# Fitting an antibody to the helical face of ribosomal protein uL29

The surface covered by this antibody is mostly helical, with hydrophobic patches set among acidic and basic side chains and with loop residues at its edges. It belongs to the large ribosomal subunit protein uL29 from the Bacteroidota/Chlorobiota group.

Target sequence: MKARKAEDLRGLPTHELDTFLKESEENVTRLRFQLTLGQLQDTSSIRTLRKDIARMKTILQERKNNAN

Starting antibody Fv: VH: EVQLVESGGGLVQPGGSLRLSCAASGFTLRFFEIHWVRQAPGKGLEWVGLINQYLDNIIYDPKFQDRATISADNSKNTAYLQMNSLRAEDTAVYYCARLQQGYLQYWGQGTLVTVSS VL: DIQMTQSPSSLSASVGDRVTITCRASRDVRNYFNWYQQKPGKAPKVLIYYASSLKEGVPSRFSGSGSGTDYTLTISSLQPEDFATYYCLQALSLPPTFGQGTKVEIK

Residues are numbered sequentially along each chain, not by an antibody convention. All structures and outcomes here come from computer prediction, and none from an experiment.

In the starting complex, heavy-chain CDR-H1 and CDR-H2 gather around target Phe20, CDR-H3 meets target Glu23, and the light chain covers target Phe33, Leu37 and Gln39. Each variant is made from, and compared with, the baseline, meaning the best design so far.

## CDR-H2 and the patch around target Asp52

The first variant combines heavy-chain Y54D and L99Y with light-chain Y32V and L94F, and is predicted to impair binding greatly. Heavy-chain Tyr54 lies against target Phe20 and Leu49 and hydrogen-bonds to Asp52. Aspartate gains a salt bridge to target Lys5, but loses Leu49 and puts a negative charge beside Asp52, a likely source of repulsion. Heavy-chain Tyr99 picks up target Arg30 as light-chain Val32 loses it, and light-chain Phe94 adds contact with target Gln34. No one replacement can be assigned the loss.

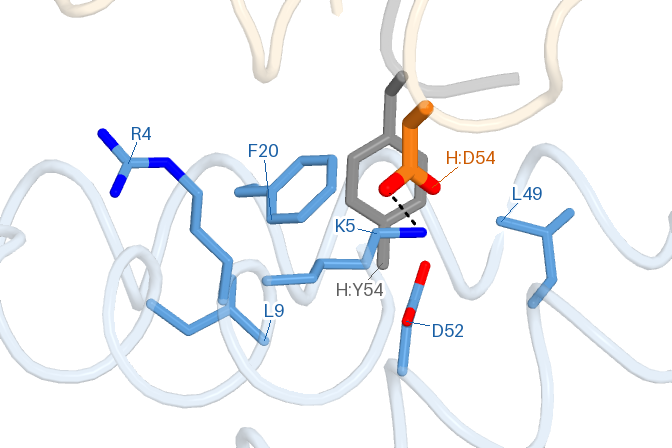
Heavy-chain Y54D is shown with the old side chain in gray, the new one in orange and target residues, including Lys5, Phe20, Leu49 and Asp52, in blue. These views use one predicted model apiece and draw its polar contacts as dashes; some don't hold up in repeat predictions, and the text doesn't count them.

With heavy-chain Y54V and L99A and light-chain S93G, the predicted effect is strongly negative. Valine still touches target Phe20 but is too short to reach Leu49 or Asp52, and glycine gives up the serine's hydrogen bond to target Gln39. Heavy-chain position 99 makes little contact either way. Losing two hydrogen bonds along with the ring's packing may explain the result.

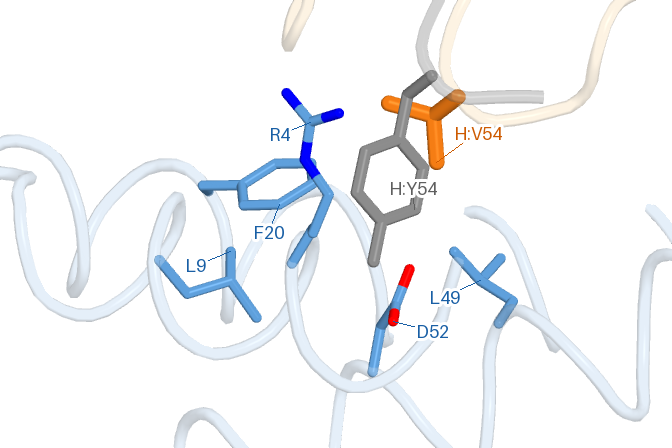
Heavy-chain Y54V appears beside target Phe20, Leu49 and Asp52.

## CDR-L1, CDR-H1 and the target's phenylalanines

Light-chain R30I is predicted to be harmless, though it brings no gain. Arginine and isoleucine both rest on target Phe33, which suggests that this contact needs a hydrocarbon surface more than a charge. The starting design remains the baseline.

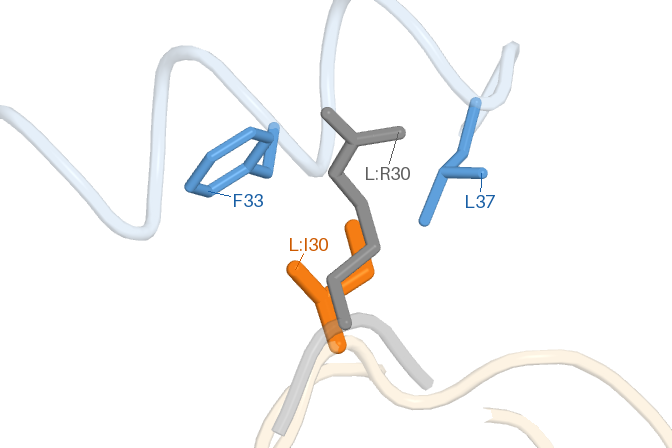
Light-chain R30I is shown with target Phe33 and Leu37.

Heavy-chain F31R is expected to reduce affinity sharply. The phenylalanine sits among target Asp8, Leu9, Leu12 and Phe20, a largely nonpolar setting that probably suits a charged group poorly. The arginine variant cannot be placed reliably, so its contacts are unknown.

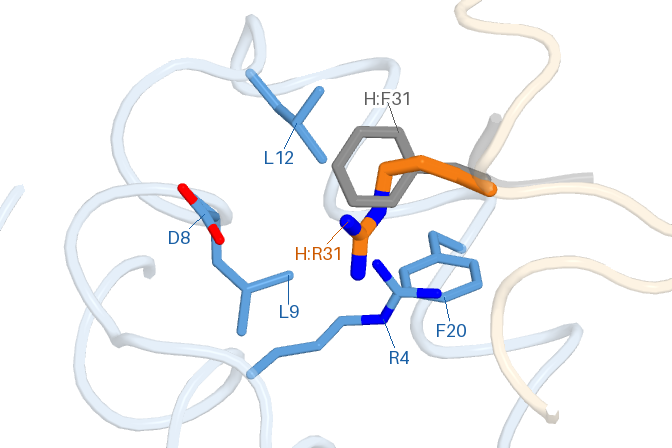
Heavy-chain F31R is drawn with target Asp8, Leu9, Leu12 and Phe20.

A variant carrying heavy-chain F31H and L55A with light-chain A91G is expected to be a much weaker binder. The smaller, more polar histidine keeps target Leu12 and Phe20 but loses Asp8 and Leu9, while heavy-chain Ala55 only grazes target Leu49. Light-chain position 91 hardly meets the target, although its neighbor Leu92 loses a backbone hydrogen bond to target Gln34. Thinner hydrophobic packing plausibly outweighs the contacts gained elsewhere.

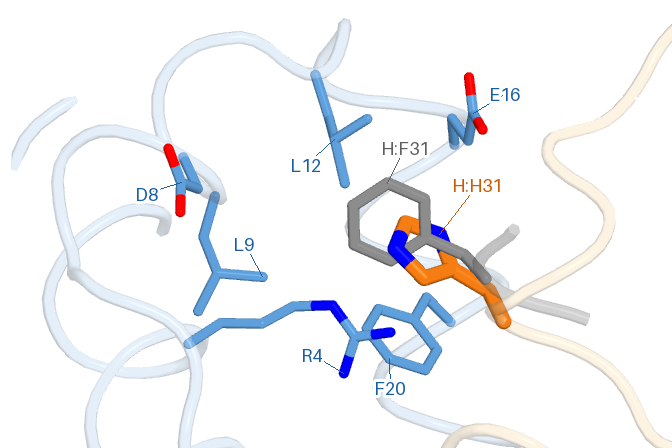
Heavy-chain F31H appears among target Asp8, Leu9, Leu12 and Phe20.

## CDR-H3 and the light-chain edge

Together, heavy-chain L99R and Q101L and light-chain R30F and L92T are predicted to improve binding. Where leucine scarcely reached the target, heavy-chain Arg99 forms salt bridges with target Glu23 and Glu26, despite lying near the like charge of target Arg30. Heavy-chain Leu101 keeps the backbone hydrogen bond to target Glu23 and adds packing against Lys22.

Light-chain Phe30 spreads across target Phe33, Thr36 and Leu37, while light-chain Thr92 preserves the leucine's contacts. Charge pairing is an attractive explanation, but the added packing may also contribute. All four replacements enter the baseline.

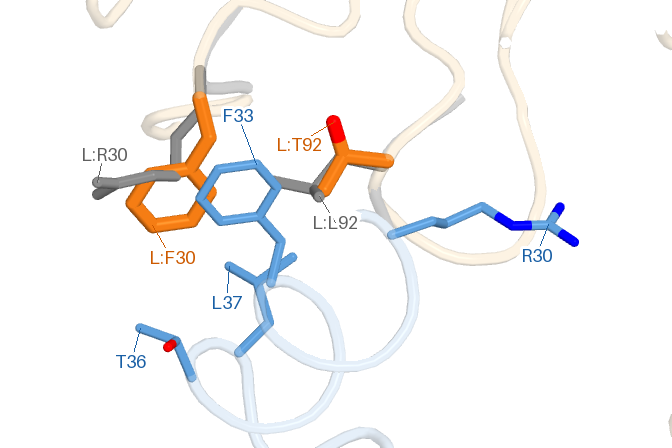
Light-chain L92T and R30F are shown with target Arg30, Phe33, Thr36 and Leu37.

## The rings around target Phe20

Heavy-chain F31W, R98D and L101F, combined with light-chain Y32M, leave predicted binding about the same. Tryptophan covers target Leu12 and Phe20 and extends to Arg4, Asp8 and Leu9, and heavy-chain Phe101 adds target Thr19. Heavy-chain Asp98 has no stable contact. Meanwhile, target Glu26 loses its hydrogen bonds to light-chain position 32 and its salt bridge to heavy-chain Arg99. Gains and losses may cancel, and the baseline is unchanged.

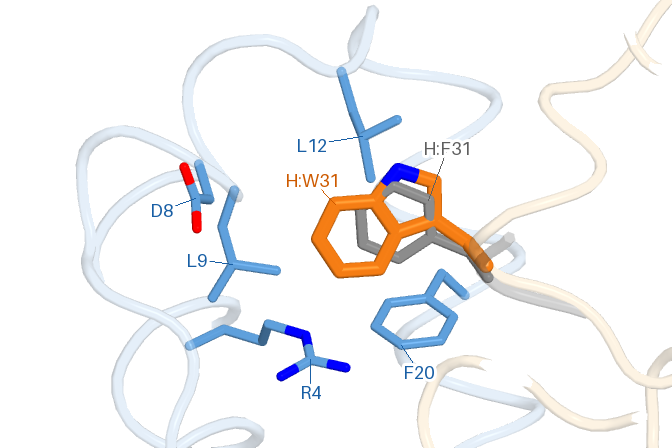
Heavy-chain F31W is drawn with target Arg4, Asp8, Leu9, Leu12 and Phe20.

On its own, heavy-chain Y54F is predicted to be harmful. The ring stays on target Phe20 and Leu49 and now touches Asn27, but it loses the hydrogen bond to Asp52 and the packing against Met1, Arg4 and Asp52. Since only a hydroxyl is removed, that group probably both bonds to the carboxylate and helps position the ring.

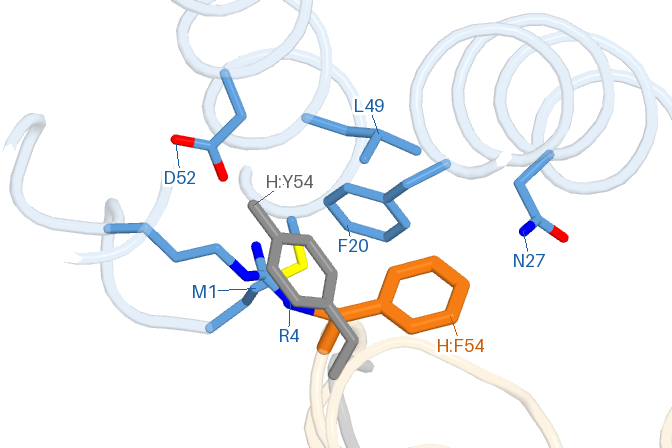
Heavy-chain Y54F appears with target Phe20, Asn27, Leu49 and Asp52.

Combining heavy-chain T28S and Y54P with light-chain F30S is predicted to impair binding severely. Heavy-chain Ser28 fails to keep the threonine's hydrogen bonds to target Glu16. Proline retains only target Phe20 and may also constrain the loop, while light-chain Ser30 makes no lasting contact. Separate parts of the interface thus lose contacts at once, and their shares of the effect cannot be told apart.

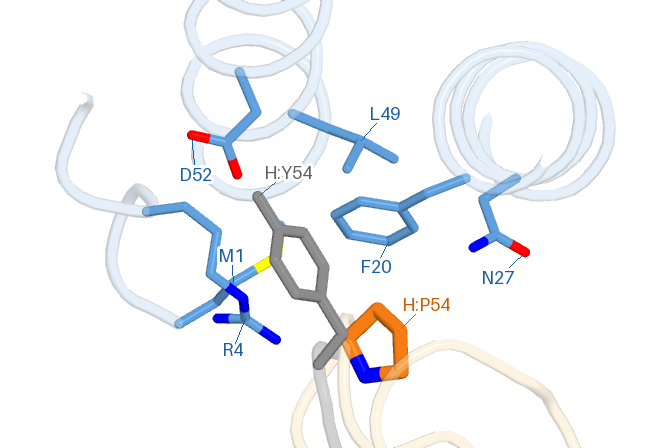
Heavy-chain Y54P is shown with target Met1, Arg4, Phe20, Leu49 and Asp52.

## The target helix from Glu16 to Phe33

Heavy-chain Q100H is expected to enhance affinity, and this variant becomes the baseline. Glutamine only brushes target Glu23, and histidine lies just as lightly against Thr19 and Glu23. The contacts do not explain the gain.

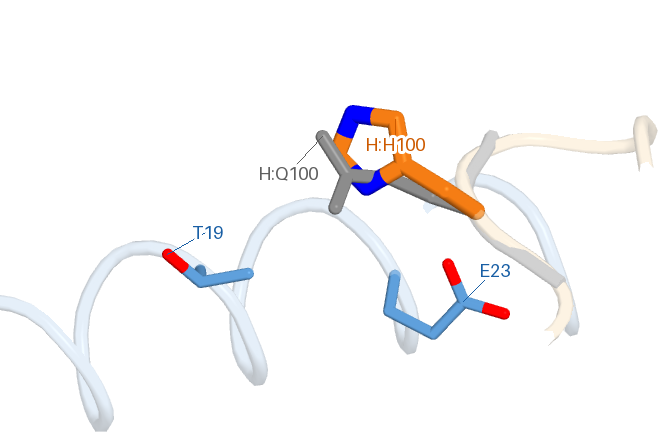
Heavy-chain Q100H is drawn beside target Thr19 and Glu23.

For heavy-chain F31V and H100M with light-chain Y32F and L94F, the predicted effect is strongly negative. Valine holds target Leu12 and Phe20 but loses Asp8, and methionine settles against target Thr19. Light-chain Phe32 lacks the hydroxyl that bonded to target Glu26, and light-chain Phe94 loses the backbone hydrogen bond to target Gln39. Removing the ring at heavy-chain position 31 is a plausible cause, though it is not isolated here.

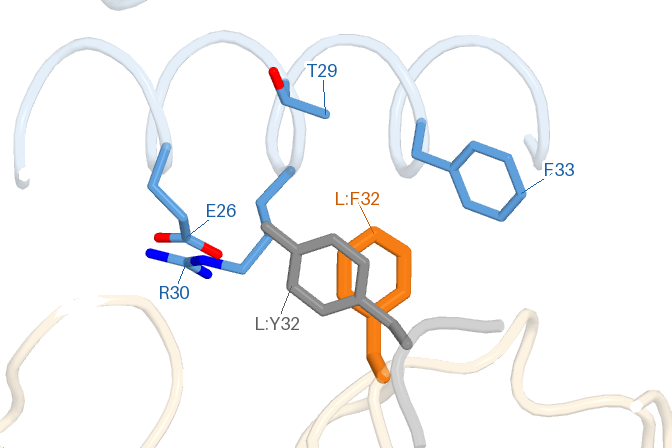
Light-chain Y32F appears with target Glu26, Thr29, Arg30 and Phe33.

The variant with heavy-chain T28Y and L101V and light-chain S93D is expected to be a far weaker binder. Tyrosine lies across target Leu12, Pro13 and Glu16 but makes neither of the threonine's hydrogen bonds to Glu16. The other changes look milder: valine keeps target Lys22 and the backbone bond to Glu23, and aspartate still bonds to target Gln39. This points tentatively to heavy-chain position 28, although light-chain contacts with target Thr36 and Leu37 also recede.

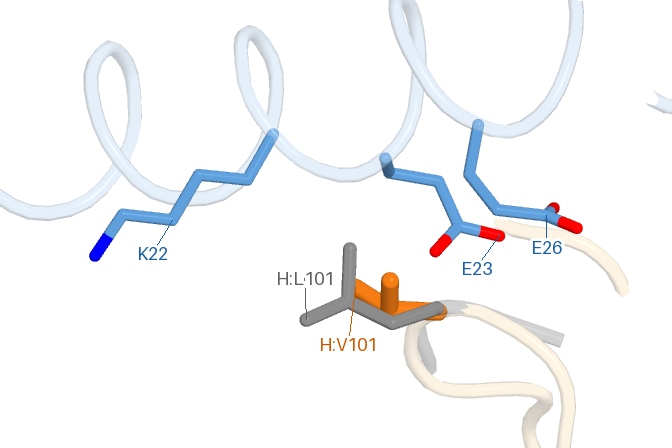
Heavy-chain L101V is shown with target Lys22, Glu23 and Glu26.

Light-chain Y32H is predicted to be roughly neutral and is not carried forward. Histidine keeps target Phe33 but gives up the tyrosine's hydrogen bond to Glu26 and its packing on Glu26, Thr29 and Arg30. Those contacts apparently contribute little, so the large losses in earlier variants that changed this tyrosine may well stem from their other replacements.

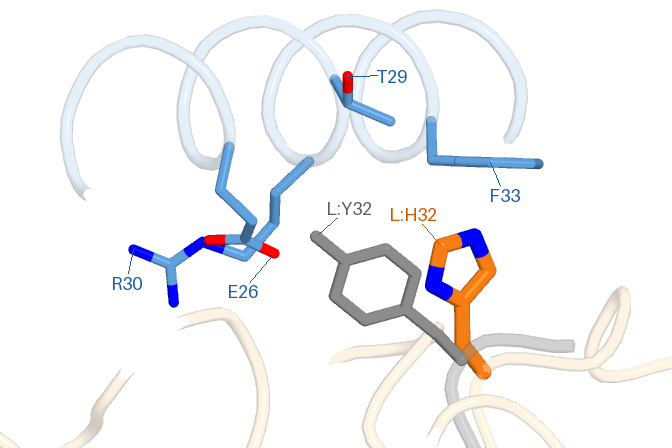
Light-chain Y32H is drawn with target Glu26, Thr29, Arg30 and Phe33.

Heavy-chain F32W and Y103R with light-chain K55A are predicted to be helpful, and all three join the baseline. Tryptophan keeps the phenylalanine's contacts with target Thr19 and Phe20, reaches Glu23 and hydrogen-bonds to Glu16, as suits a large ring bearing an NH donor. Heavy-chain Arg30 also gains a salt bridge to target Asp8. Neither heavy-chain position 103 nor light-chain position 55 steadily touches the target before or after, so tryptophan is the likeliest contributor, though indirect effects remain possible.

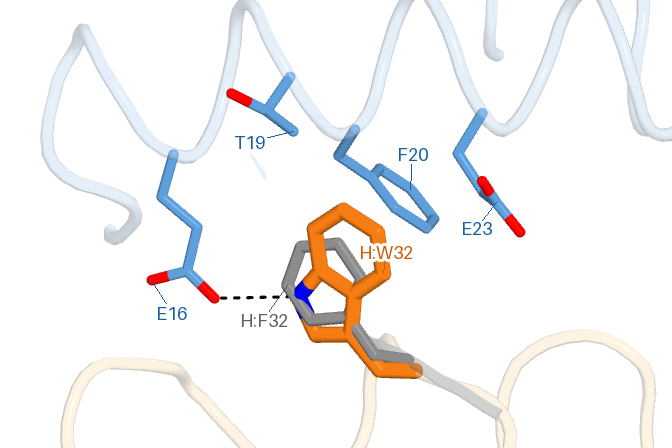
Heavy-chain F32W appears with target Glu16, Thr19, Phe20 and Glu23.

Heavy-chain Q53P, R99L and H100Q with light-chain T92L are expected to reduce affinity greatly. Proline loses the backbone hydrogen bond to target Arg4. Heavy-chain Leu99 forfeits the salt bridges to target Glu23 and Glu26 and a hydrogen bond to Asn27, and H100Q undoes an earlier predicted gain. Light-chain Leu92 recovers contact with target Phe33, Gln34 and Leu37, but apparently too little to compensate.

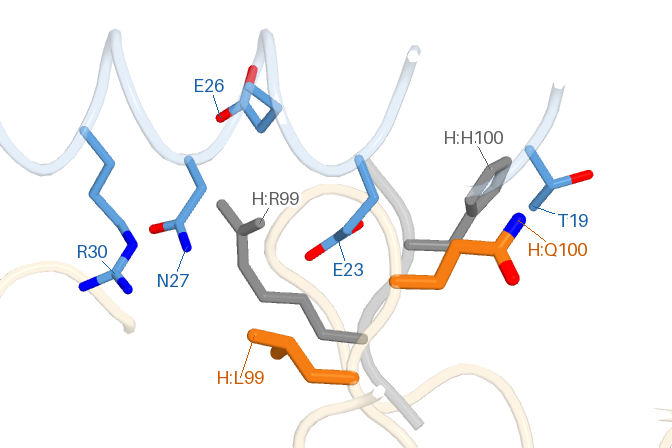
Heavy-chain R99L and H100Q are shown with target Thr19, Glu23, Glu26, Asn27 and Arg30.

## The whole interface

The best design carries heavy-chain F32W, L99R, Q100H, Q101L and Y103R with light-chain R30F, K55A and L92T. It is expected to be a much stronger binder than the starting antibody, and its interface is modelled with confidence.

Final antibody Fv: VH: EVQLVESGGGLVQPGGSLRLSCAASGFTLRFWEIHWVRQAPGKGLEWVGLINQYLDNIIYDPKFQDRATISADNSKNTAYLQMNSLRAEDTAVYYCARRHLGRLQYWGQGTLVTVSS VL: DIQMTQSPSSLSASVGDRVTITCRASRDVFNYFNWYQQKPGKAPKVLIYYASSLAEGVPSRFSGSGSGTDYTLTISSLQPEDFATYYCLQATSLPPTFGQGTKVEIK

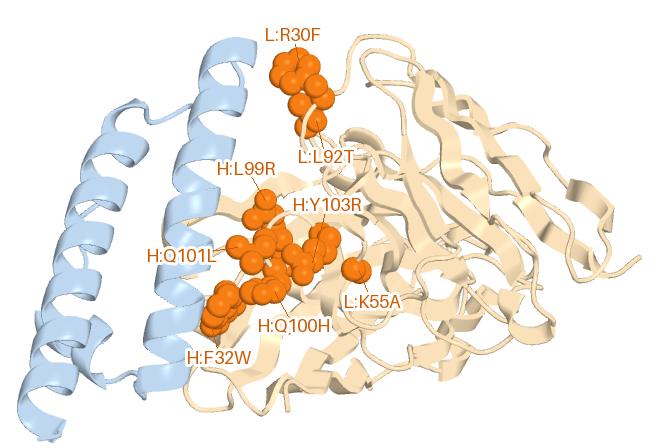
The final complex shows the target in pale blue and the binder in pale orange, with side chains that differ from the start as orange spheres.

The predictions favor large heavy-chain aromatics around target Phe20: phenylalanine or tryptophan at position 31, tryptophan at 32, and tyrosine at 54, where the hydroxyl can reach target Asp52. They also favor heavy-chain Arg99 facing target Glu23 and Glu26, heavy-chain Leu101 against target Lys22, and heavy-chain Thr28 bonded to target Glu16. The evidence for these three, as for the tryptophans, comes only from combined replacements. Heavy-chain His100 is predicted to help on its own, for no evident structural reason.

The light chain appears more tolerant at positions 30 and 32, where the harmless replacements all keep contact with target Phe33. Light-chain Ser93 and Leu94 bond to target Gln39 and are changed only in variants that fare poorly. The clearest things to avoid are arginine at heavy-chain position 31 and loss of the hydroxyl at heavy-chain position 54. With less certainty, the predictions also disfavor smaller side chains at either site, a negative charge beside target Asp52, and proline in CDR-H2.